The target is a Wzt C-terminal domain-containing protein from an unclassified Candidatus Omnitrophota bacterium.

Target sequence: MQVNSAILADFVQENHGKLYITGGGIDTLFANAAPVRHPSLGIAFRLTLSPAELGRTHELEILLVNADGGRIATVKAKIQAERPVQSTGWPVSVPLALNFAQIEFPVFGEYQFELMVNNSSINTIPFRVVQAPTVQRPA

Starting nanobody (VHH), numbered sequentially along the chain: EVQLVESGGGLVQTGDSLRLSCAASGSFFRNYPIAWFRQAPGKQRELVARVTVGGSTEYADFAKVRFTISRDTAKQTVYLQMSSLRPEDTAVYYCAVESGLLRYWGQGTQVTVSS

Backbone model:
């Protein structure tokens, strides 16, 4: 199973095989102070599956990891992709879209999302959380 | 944390009622259809019932009369109410989120109906 594309965004949605991505291409989150509570962060992937992987259950894990390897959040699921009704010989790919609400980042710094399938890391998306320039100061 | 968590399974007698619950995270609950499937030993997993985001429902033929699927937005939970249970309803019941060709499965909850 391979990742064709991976993106962080403000919001993601799958509908009829398409990814709808609002505010994509995030590599930096800005906040006034730590701990940071971020209201919405979306993750989109497009996964390519081999024929042998279709119809089988796979263990999915998405990890949010800090710079020291500490786990901030974890998503676990069993996923299964069906064979398309008509086979064209074109590689089967599926979109995966998840939104995380109210993520807390304890400190400013570097983070990453890691996509695990069957206990194997198949993609990482690095990003950073940094202090915003002072313009309007909340607490 | 995003998970599908089924609950409410157990051992019951023929003719009993049972309510299964599927707790889904906000993204799964709000954006995708949620379905109940079941799998008896040695059989293929089969659809029981499905509910769309908008509340429309679909039932397998065996479930149309005896089972009701419903969605509670406040609790982010989908229910399967099962009535007049029979020994042939004995199976592991799975909650699923459906996203095109992709399904996300819960761990399943065992329902056993004794004679």
């Amino acid at each position: 199973m391979q990742v064709n594309s991976a993106i962080l965004a403000d919001f993601v949605q799958e509908n009829h095989g398409k990814l709808y991505i609002t505010g994509g291409g995030i590599d930096t989150l800005f906040a006034n102070a730590a701990p940071v509570r971020h209201p919405s962060l979306g993750i989109a992937f497009r996964l390519t599956l081999s024929p042998a992987e279709l119809g089988r259950t796979h263990e999915l894990e998405i990890l949010l990891v800090n710079a020291d390897g500490g786990r901030i959040a974890t998503v676990k699921a069993k996923i299964q992709a069906e064979r398309p009704v008509q086979s064209t010989g074109w590689p089967v790919s599926v979109p995966l879209a998840l939104n995380f609400a109210q993520i807390e980042f304890p400190v400013f710094g570097e983070y990453q999302f890691e996509l695990m399938v069957n206990n194997s890391s198949i993609n990482t998306i690095p990003f950073r959380v940094v202090q915003a320039p002072t313009v309007q100061r909340p607490a | 944390e995003v998970q599908l968590v089924e609950s409410g399974g157990g051992l019951v007698q023929t003719g009993d009622s049972l309510r299964l619950s599927c707790a889904a995270s906000g993204s799964f609950f709000r954006n995708y259809p949620i379905a109940w499937f079941r799998q008896a030993p040695g059989k293929q997993r089969e659809l029981v019932a499905r509910v769309t985001v908008g509340g429309s429902t679909e039932y397998a033929d065996f479930a149309k009369v005896r089972f009701t699927i419903s969605r509670d937005t406040a609790k982010q939970t989908v229910y399967l109410q099962m009535s007049s249970l029979r020994p042939e309803d004995t199976a592991v019941y799975y909650c699923a989120v459906e996203s095109g060709l992709l399904r996300y499965w819960g761990q399943g909850t065992q329902v056993t109906v004794s004679s």

All structures here are computed, as is every verdict on whether a swap helps, harms or leaves binding alone; nothing is measured.

The first trial is S27→D/S99→L. Predicted call: binding drops sharply. In the starting design, S27 in CDR1 only grazes target A97, L98 and N99, while S99 in CDR3 hydrogen-bonds to target E14. Leucine cannot make that bond, and aspartate brings a charge close to a hydrophobic residue. Either could be costly, but the variant has no reliable pose in which to check.

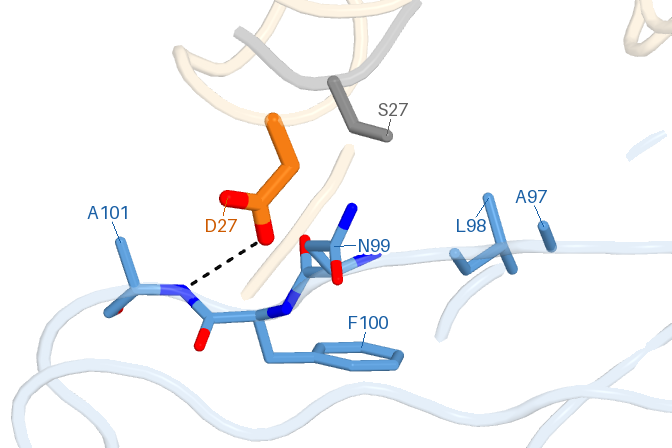
S27→D beside target A97 to A101, with the old side chain gray, the new one orange and the target's residues blue. Here and below, any dashes link polar atoms that lie close in one sampled model; some don't hold up in repeat predictions, and the text doesn't count them.

S99→R/L102→F likely makes a far looser binder than the starting design. The binder's L102, in CDR3, nestles against I79, A81 and V94, a hydrophobic patch spanning two target strands. Phenylalanine may be too bulky there, and arginine, though opposite in charge to target E14, is much longer than the serine that bonds to it. The model cannot place this variant with confidence.

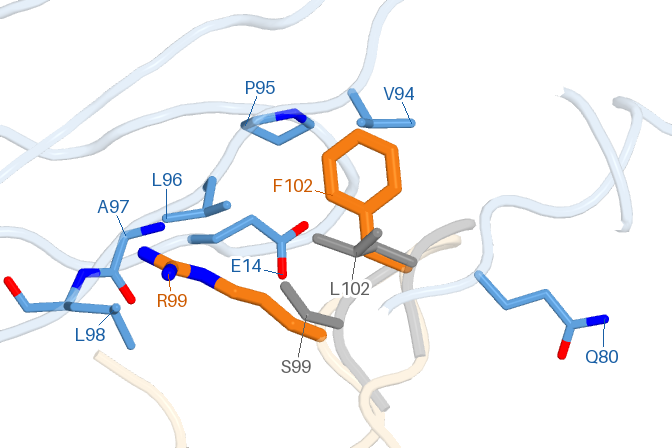
S99→R/L102→F laid onto the earlier pose, near target E14, Q80 and V94 to L98.

The Y32→I/R103→H variant should bind much less tightly than the starting design. Y32 in CDR1 rests against target E14 and hydrogen-bonds to the backbone of A97. R103 in CDR3 pairs its backbone with target Q80 and forms a salt bridge with E82. Isoleucine lacks the ring and hydroxyl, and histidine is short and mostly uncharged, so both side-chain bonds are probably lost. No dependable complex emerges.

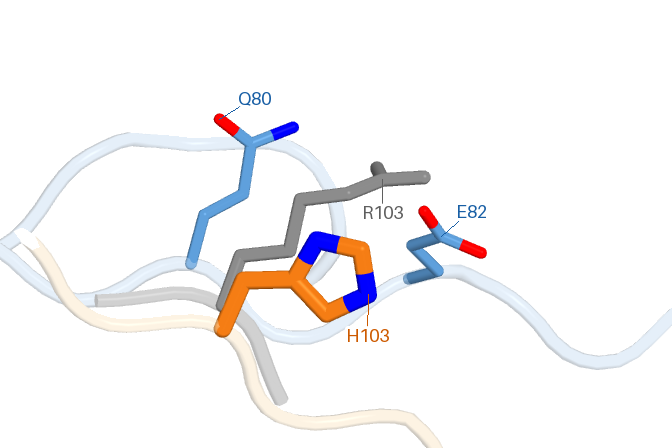
R103→H with target Q80 and E82.

The predicted affinity of L102→I/R103→K comes out far behind that of the starting design. Both swaps are conservative, yet the binder's position becomes uncertain. Lysine keeps the charge needed for target E82. Isoleucine branches next to the backbone and may fit the target's I79, A81 and V94 less well than leucine, though this trial alone cannot separate the two swaps.

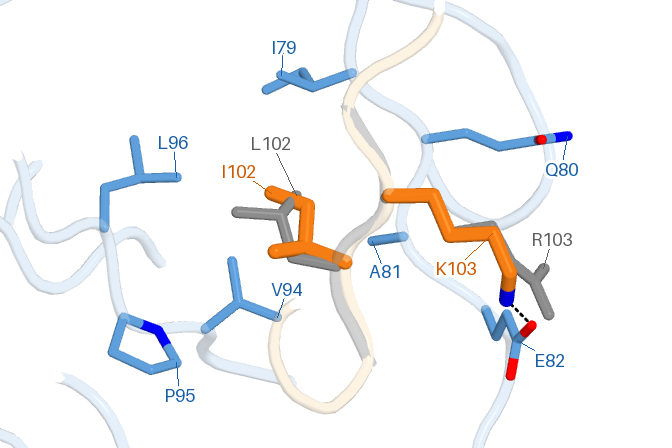
L102→I/R103→K among target I79 to E82 and V94 to L96.

Built into the starting design, L101→R/L102→R is predicted to loosen binding greatly. The binder's L101 makes a backbone hydrogen bond with target E82 and leans on P84, in the loop just past the strand that CDR3 follows. With L102 it gives CDR3 a greasy face. Two arginines would put charge against nonpolar surface, a plausible reason why no convincing pose is found.

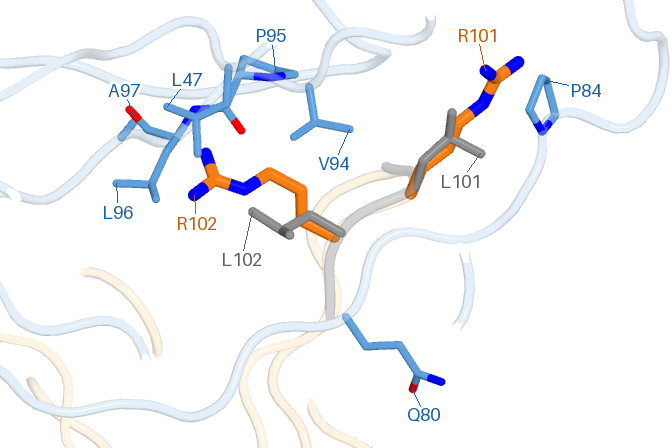
L101→R/L102→R laid onto the earlier pose, near target Q80, P84 and V94 to A97.

Versus the starting design, G100→Y/L101→V is probably a much weaker binder. G100 in CDR3 hardly reaches target E14, but glycine can adopt backbone angles that the loop may need. Valine at binder position 101 also has less reach toward target P84. With no trustworthy structure, both explanations remain guesses.

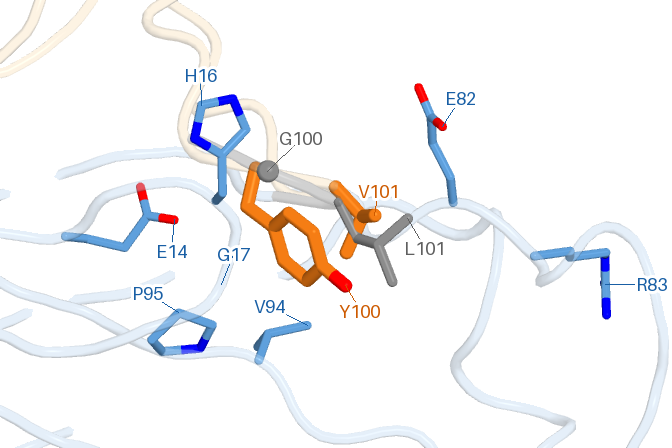
G100→Y/L101→V near target E14, H16, E82, R83 and V94.

The next trial is S27→T/Y32→W. Predicted call: binding falls steeply. Threonine is a small change at a position with only glancing contact. Tryptophan replaces the hydroxyl of binder Y32 with a larger ring system, which could disturb the fit against target E14 and A97. That makes it the likelier culprit, although the swaps are not separated and the docking is unresolved.

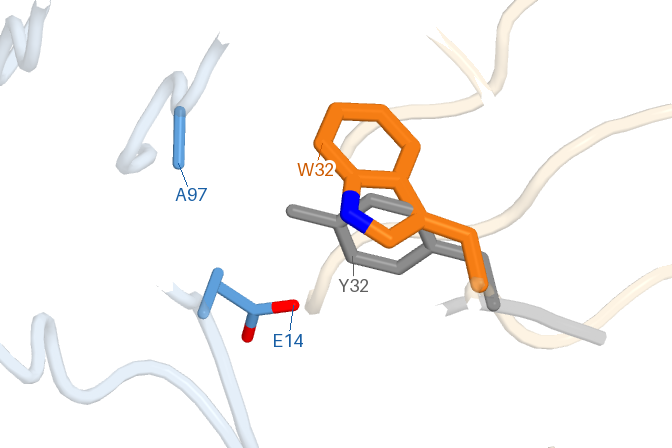
Y32→W with target E14 and A97.

G100→N/L101→I likely gives a far looser binder than the starting design. These are mild substitutions, but the model again fails to settle on a pose. As with G100→Y/L101→V, the binder loses its glycine and gains a beta-branched neighbor, which may distort CDR3 where it meets target E82 and P84.

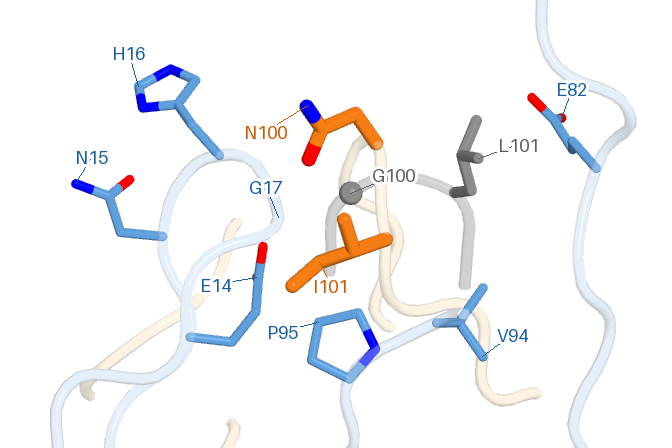
G100→N/L101→I laid onto the earlier pose, near target E14 to G17, E82 and V94.

The L101→F/Y104→W variant should bind far less tightly than the starting design. Y104 in CDR3 lies against target I79, between binder residues 103 and 105, whose backbones bond to the target's strand. Both swaps add aromatic bulk, which might push this closely paired segment away. The predicted complex is too uncertain to show it.

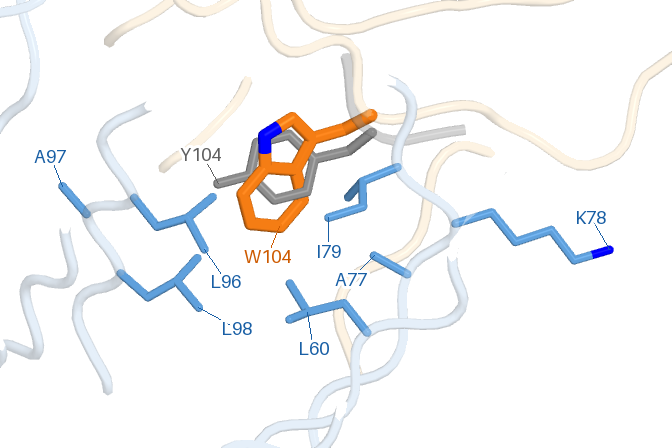
Y104→W among target L60, A77 to I79 and L96 to L98.

The predicted affinity of N31→M/R103→K comes out ahead of the starting design's. N31 in CDR1 only brushes target F11 and N99, whereas methionine settles against Q13. The binder's K103 keeps both the backbone bond to target Q80 and the salt bridge to E82. At the binder's N-terminus, E1 gains backbone hydrogen bonds to target T74 and K76, and Q3 gains one to K76. The credit cannot be divided, but lysine is evidently acceptable, which points to L102→I as the trouble in L102→I/R103→K. Both swaps are carried forward in the best design so far.

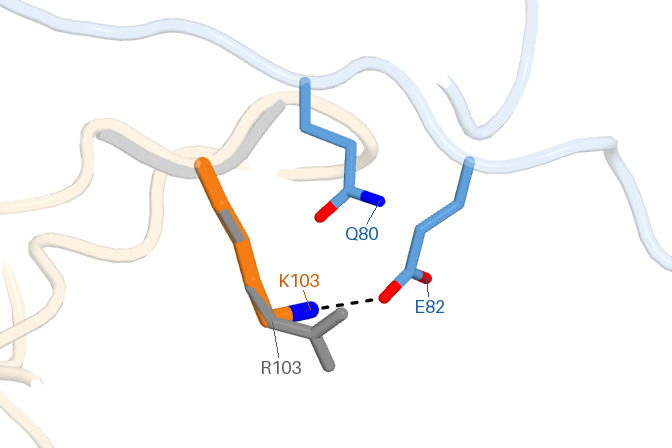
R103→K with target Q80 and E82.

Added to the best design so far, S27→W/R30→N is predicted to tighten binding. In the parent, binder S27 hydrogen-bonds to the backbone of target N99. Tryptophan gives that up and covers target L98 and F100, a hydrophobic surface well suited to a large ring. Binder position 30 has no lasting contact before or after, so tryptophan is the more plausible source of the gain. The N-terminus also shifts: E1 trades its backbone bonds for a salt bridge with target K76, and V2 bonds to T74. Both swaps are kept.

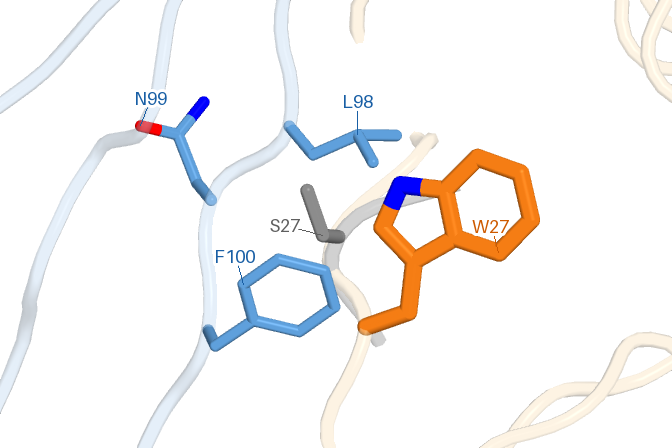
S27→W with target L98, N99 and F100.

Versus the best design so far, S99→V/Y104→N is probably much the weaker binder. In the parent, the binder's Y104 touches target I79, L96 and L98, a nonpolar patch that small, polar asparagine would cover poorly. Valine also removes the hydroxyl with which binder S99 bonds to target E14. No credible binding mode is found.

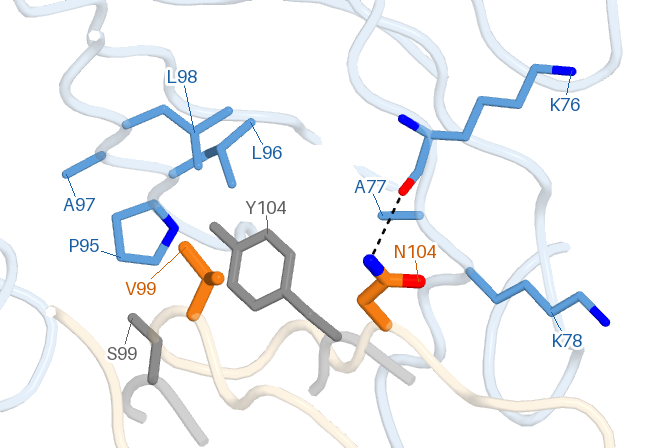
S99→V/Y104→N near target K76 to K78 and P95 to L98.

Another trial pairs M31→R/S99→A. Predicted call: binding is weaker than in the best design so far. The binder's M31 lies against target F11 and Q13; arginine keeps Q13, leaves F11 and adds a hydrogen bond to the backbone of E14. Alanine drops the serine's bond to E14 and makes no lasting contact. Elsewhere, binder Q107 gains a hydrogen bond to target K78, but V2 and G26 lose backbone bonds to target T74 and A101, and W27 slips off F100. Neither swap is adopted from this trial.

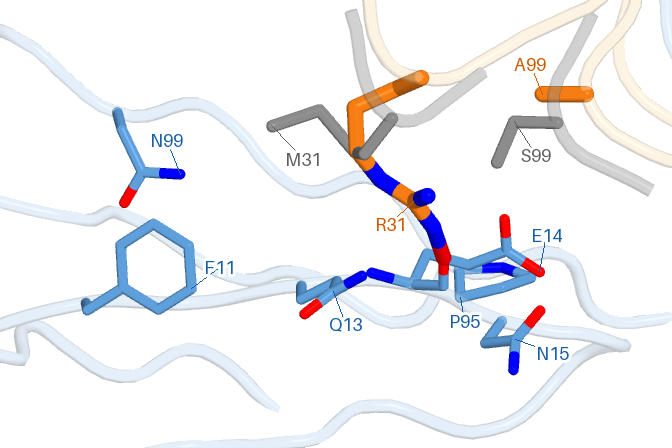
M31→R/S99→A near target F11, Q13, E14, N15 and P95.

G26→I/L101→E likely makes a far looser binder than the best design so far. G26 in CDR1 bonds through its backbone to target A101, an arrangement that bulky isoleucine might strain. Glutamate at binder position 101 replaces the leucine's contact with target P84 and V94 with a negative charge close to E82. Both are plausible costs, and the pose is again undetermined.

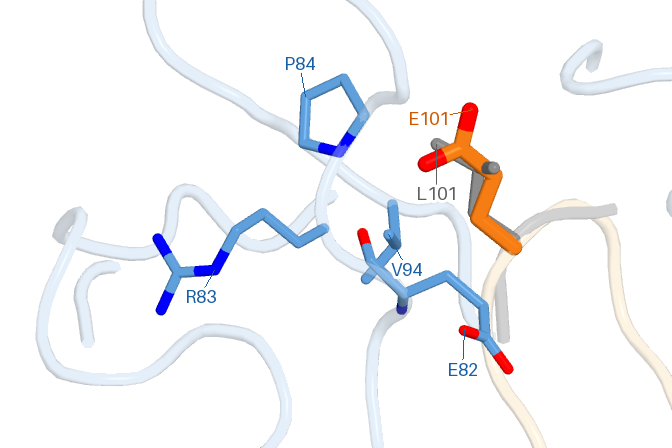
L101→E with target E82, R83, P84 and V94.

The F28→L/M31→R variant should bind more tightly than the best design so far. In the parent, F28 in CDR1 touches target N99 and A101 and makes a backbone bond with N99; leucine keeps no regular contact, so the contacts at this position do not explain the gain. Binder R31 again lies along target Q13 and bonds to the backbone of E14. The binder's E1 gives up its salt bridge and regains backbone bonds to target T74 and K76, and Q3 meets V75. Since arginine appears in this improved design, S99→A becomes the likelier cause of the loss in M31→R/S99→A. L28 and R31 are carried forward.

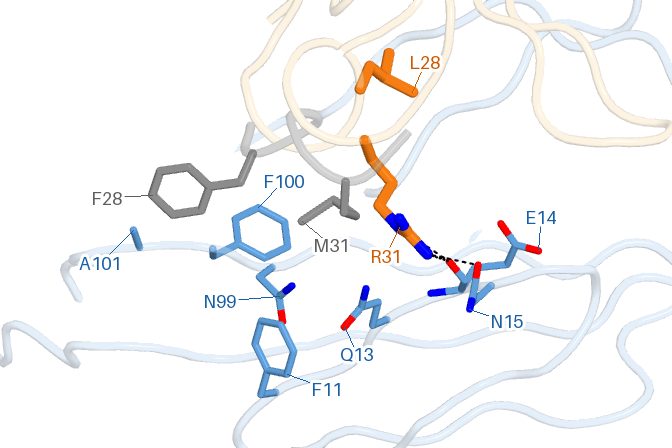
F28→L/M31→R near target F11, Q13, E14 and N99 to A101.

The predicted affinity of Y32→S/Y104→L comes out behind that of the best design so far. In the parent, binder Y32 hydrogen-bonds to target E14, while the shorter serine only skims A97. Leucine at binder position 104 keeps the tyrosine's contacts with target I79 and L96 and adds A77, and the binder's E1 switches back from backbone bonds to a salt bridge with K76. The lost bond to E14 is the clearest suspect, though leucine is not cleared.

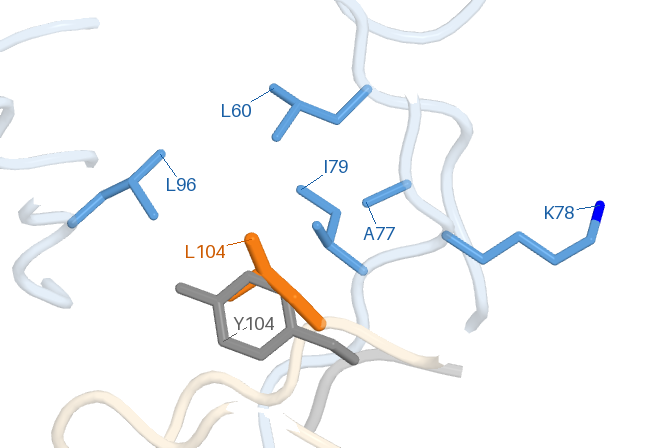
Y104→L among target L60, A77 to I79 and L96.

Introduced into the best design so far, T52→S/K103→R is predicted to loosen binding. Position 52, in CDR2, stays clear of the target with either residue. Arginine makes the same backbone bond to target Q80 and salt bridge to E82 as lysine. The only listed contact to go is the distant backbone bond from binder E1 to target T74, so the contacts say little about the cause.

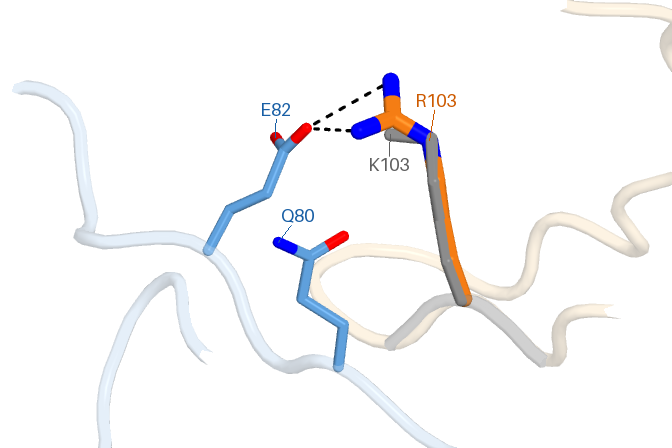
K103→R with target Q80 and E82.

Versus the best design so far, Y32→F/Y104→H is probably a far weaker binder. Phenylalanine keeps the ring at binder position 32 but lacks the hydroxyl for target E14. Histidine puts a smaller, more polar ring against target I79 and L96. Either could matter, and the model gives no firm placement.

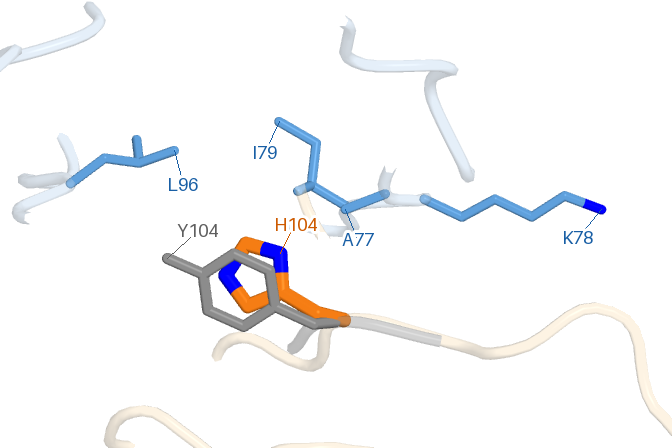
Y104→H laid onto the earlier pose, near target A77 to I79 and L96.

The best design overall is the one reached with F28→L/M31→R. It differs from the start by S27→W/F28→L/R30→N/N31→R/R103→K, has a confidently modelled interface and is predicted to bind far better.

Final sequence: EVQLVESGGGLVQTGDSLRLSCAASGWLFNRYPIAWFRQAPGKQRELVARVTVGGSTEYADFAKVRFTISRDTAKQTVYLQMSSLRPEDTAVYYCAVESGLLKYWGQGTQVTVSS

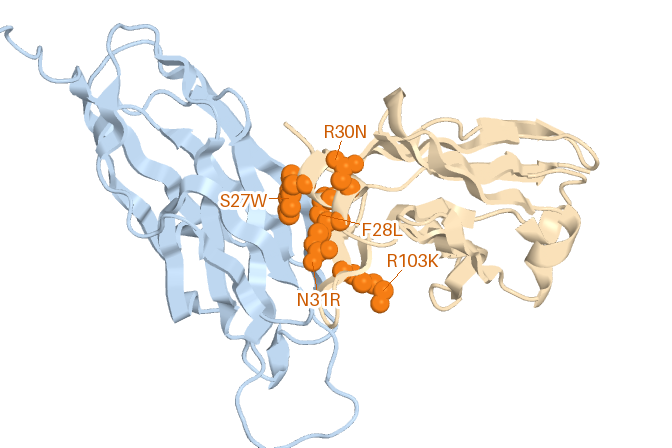
The whole final complex, with the target pale blue, the binder pale orange and the side chains that differ from the start as orange spheres.

The predictions favor a binder that pairs its backbone along the target's strand from T74 to the loop residue E82. Binder E1 and Q3 bond to T74 and K76, while W105, K103 and L101 bond to K78, Q80 and E82. Side chains reinforce this: binder position 103 supplies a positive charge for E82, with lysine in the best design, and framework W105 and Q107 hydrogen-bond to Q80 and K78.

Next to that strand, the target's I79, P84, V94 and L96 call for nonpolar cover, best supplied here by binder L101, L102 and Y104. In CDR1, the predictions favor a large aromatic at 27 over target L98, a long side chain at 31 along Q13, with arginine also reaching the backbone of E14, and tyrosine at 32 to bond with E14.

They disfavor charge, beta-branching or extra bulk at binder positions 101 and 102, and small polar residues at 104. Every variant that replaces binder Y32, S99, G100, L101, L102 or Y104 is predicted to bind worse, although the bond from S99 to target E14 is not among the final design's steady contacts. Because all swaps come in pairs, these are trends rather than proof about any single position.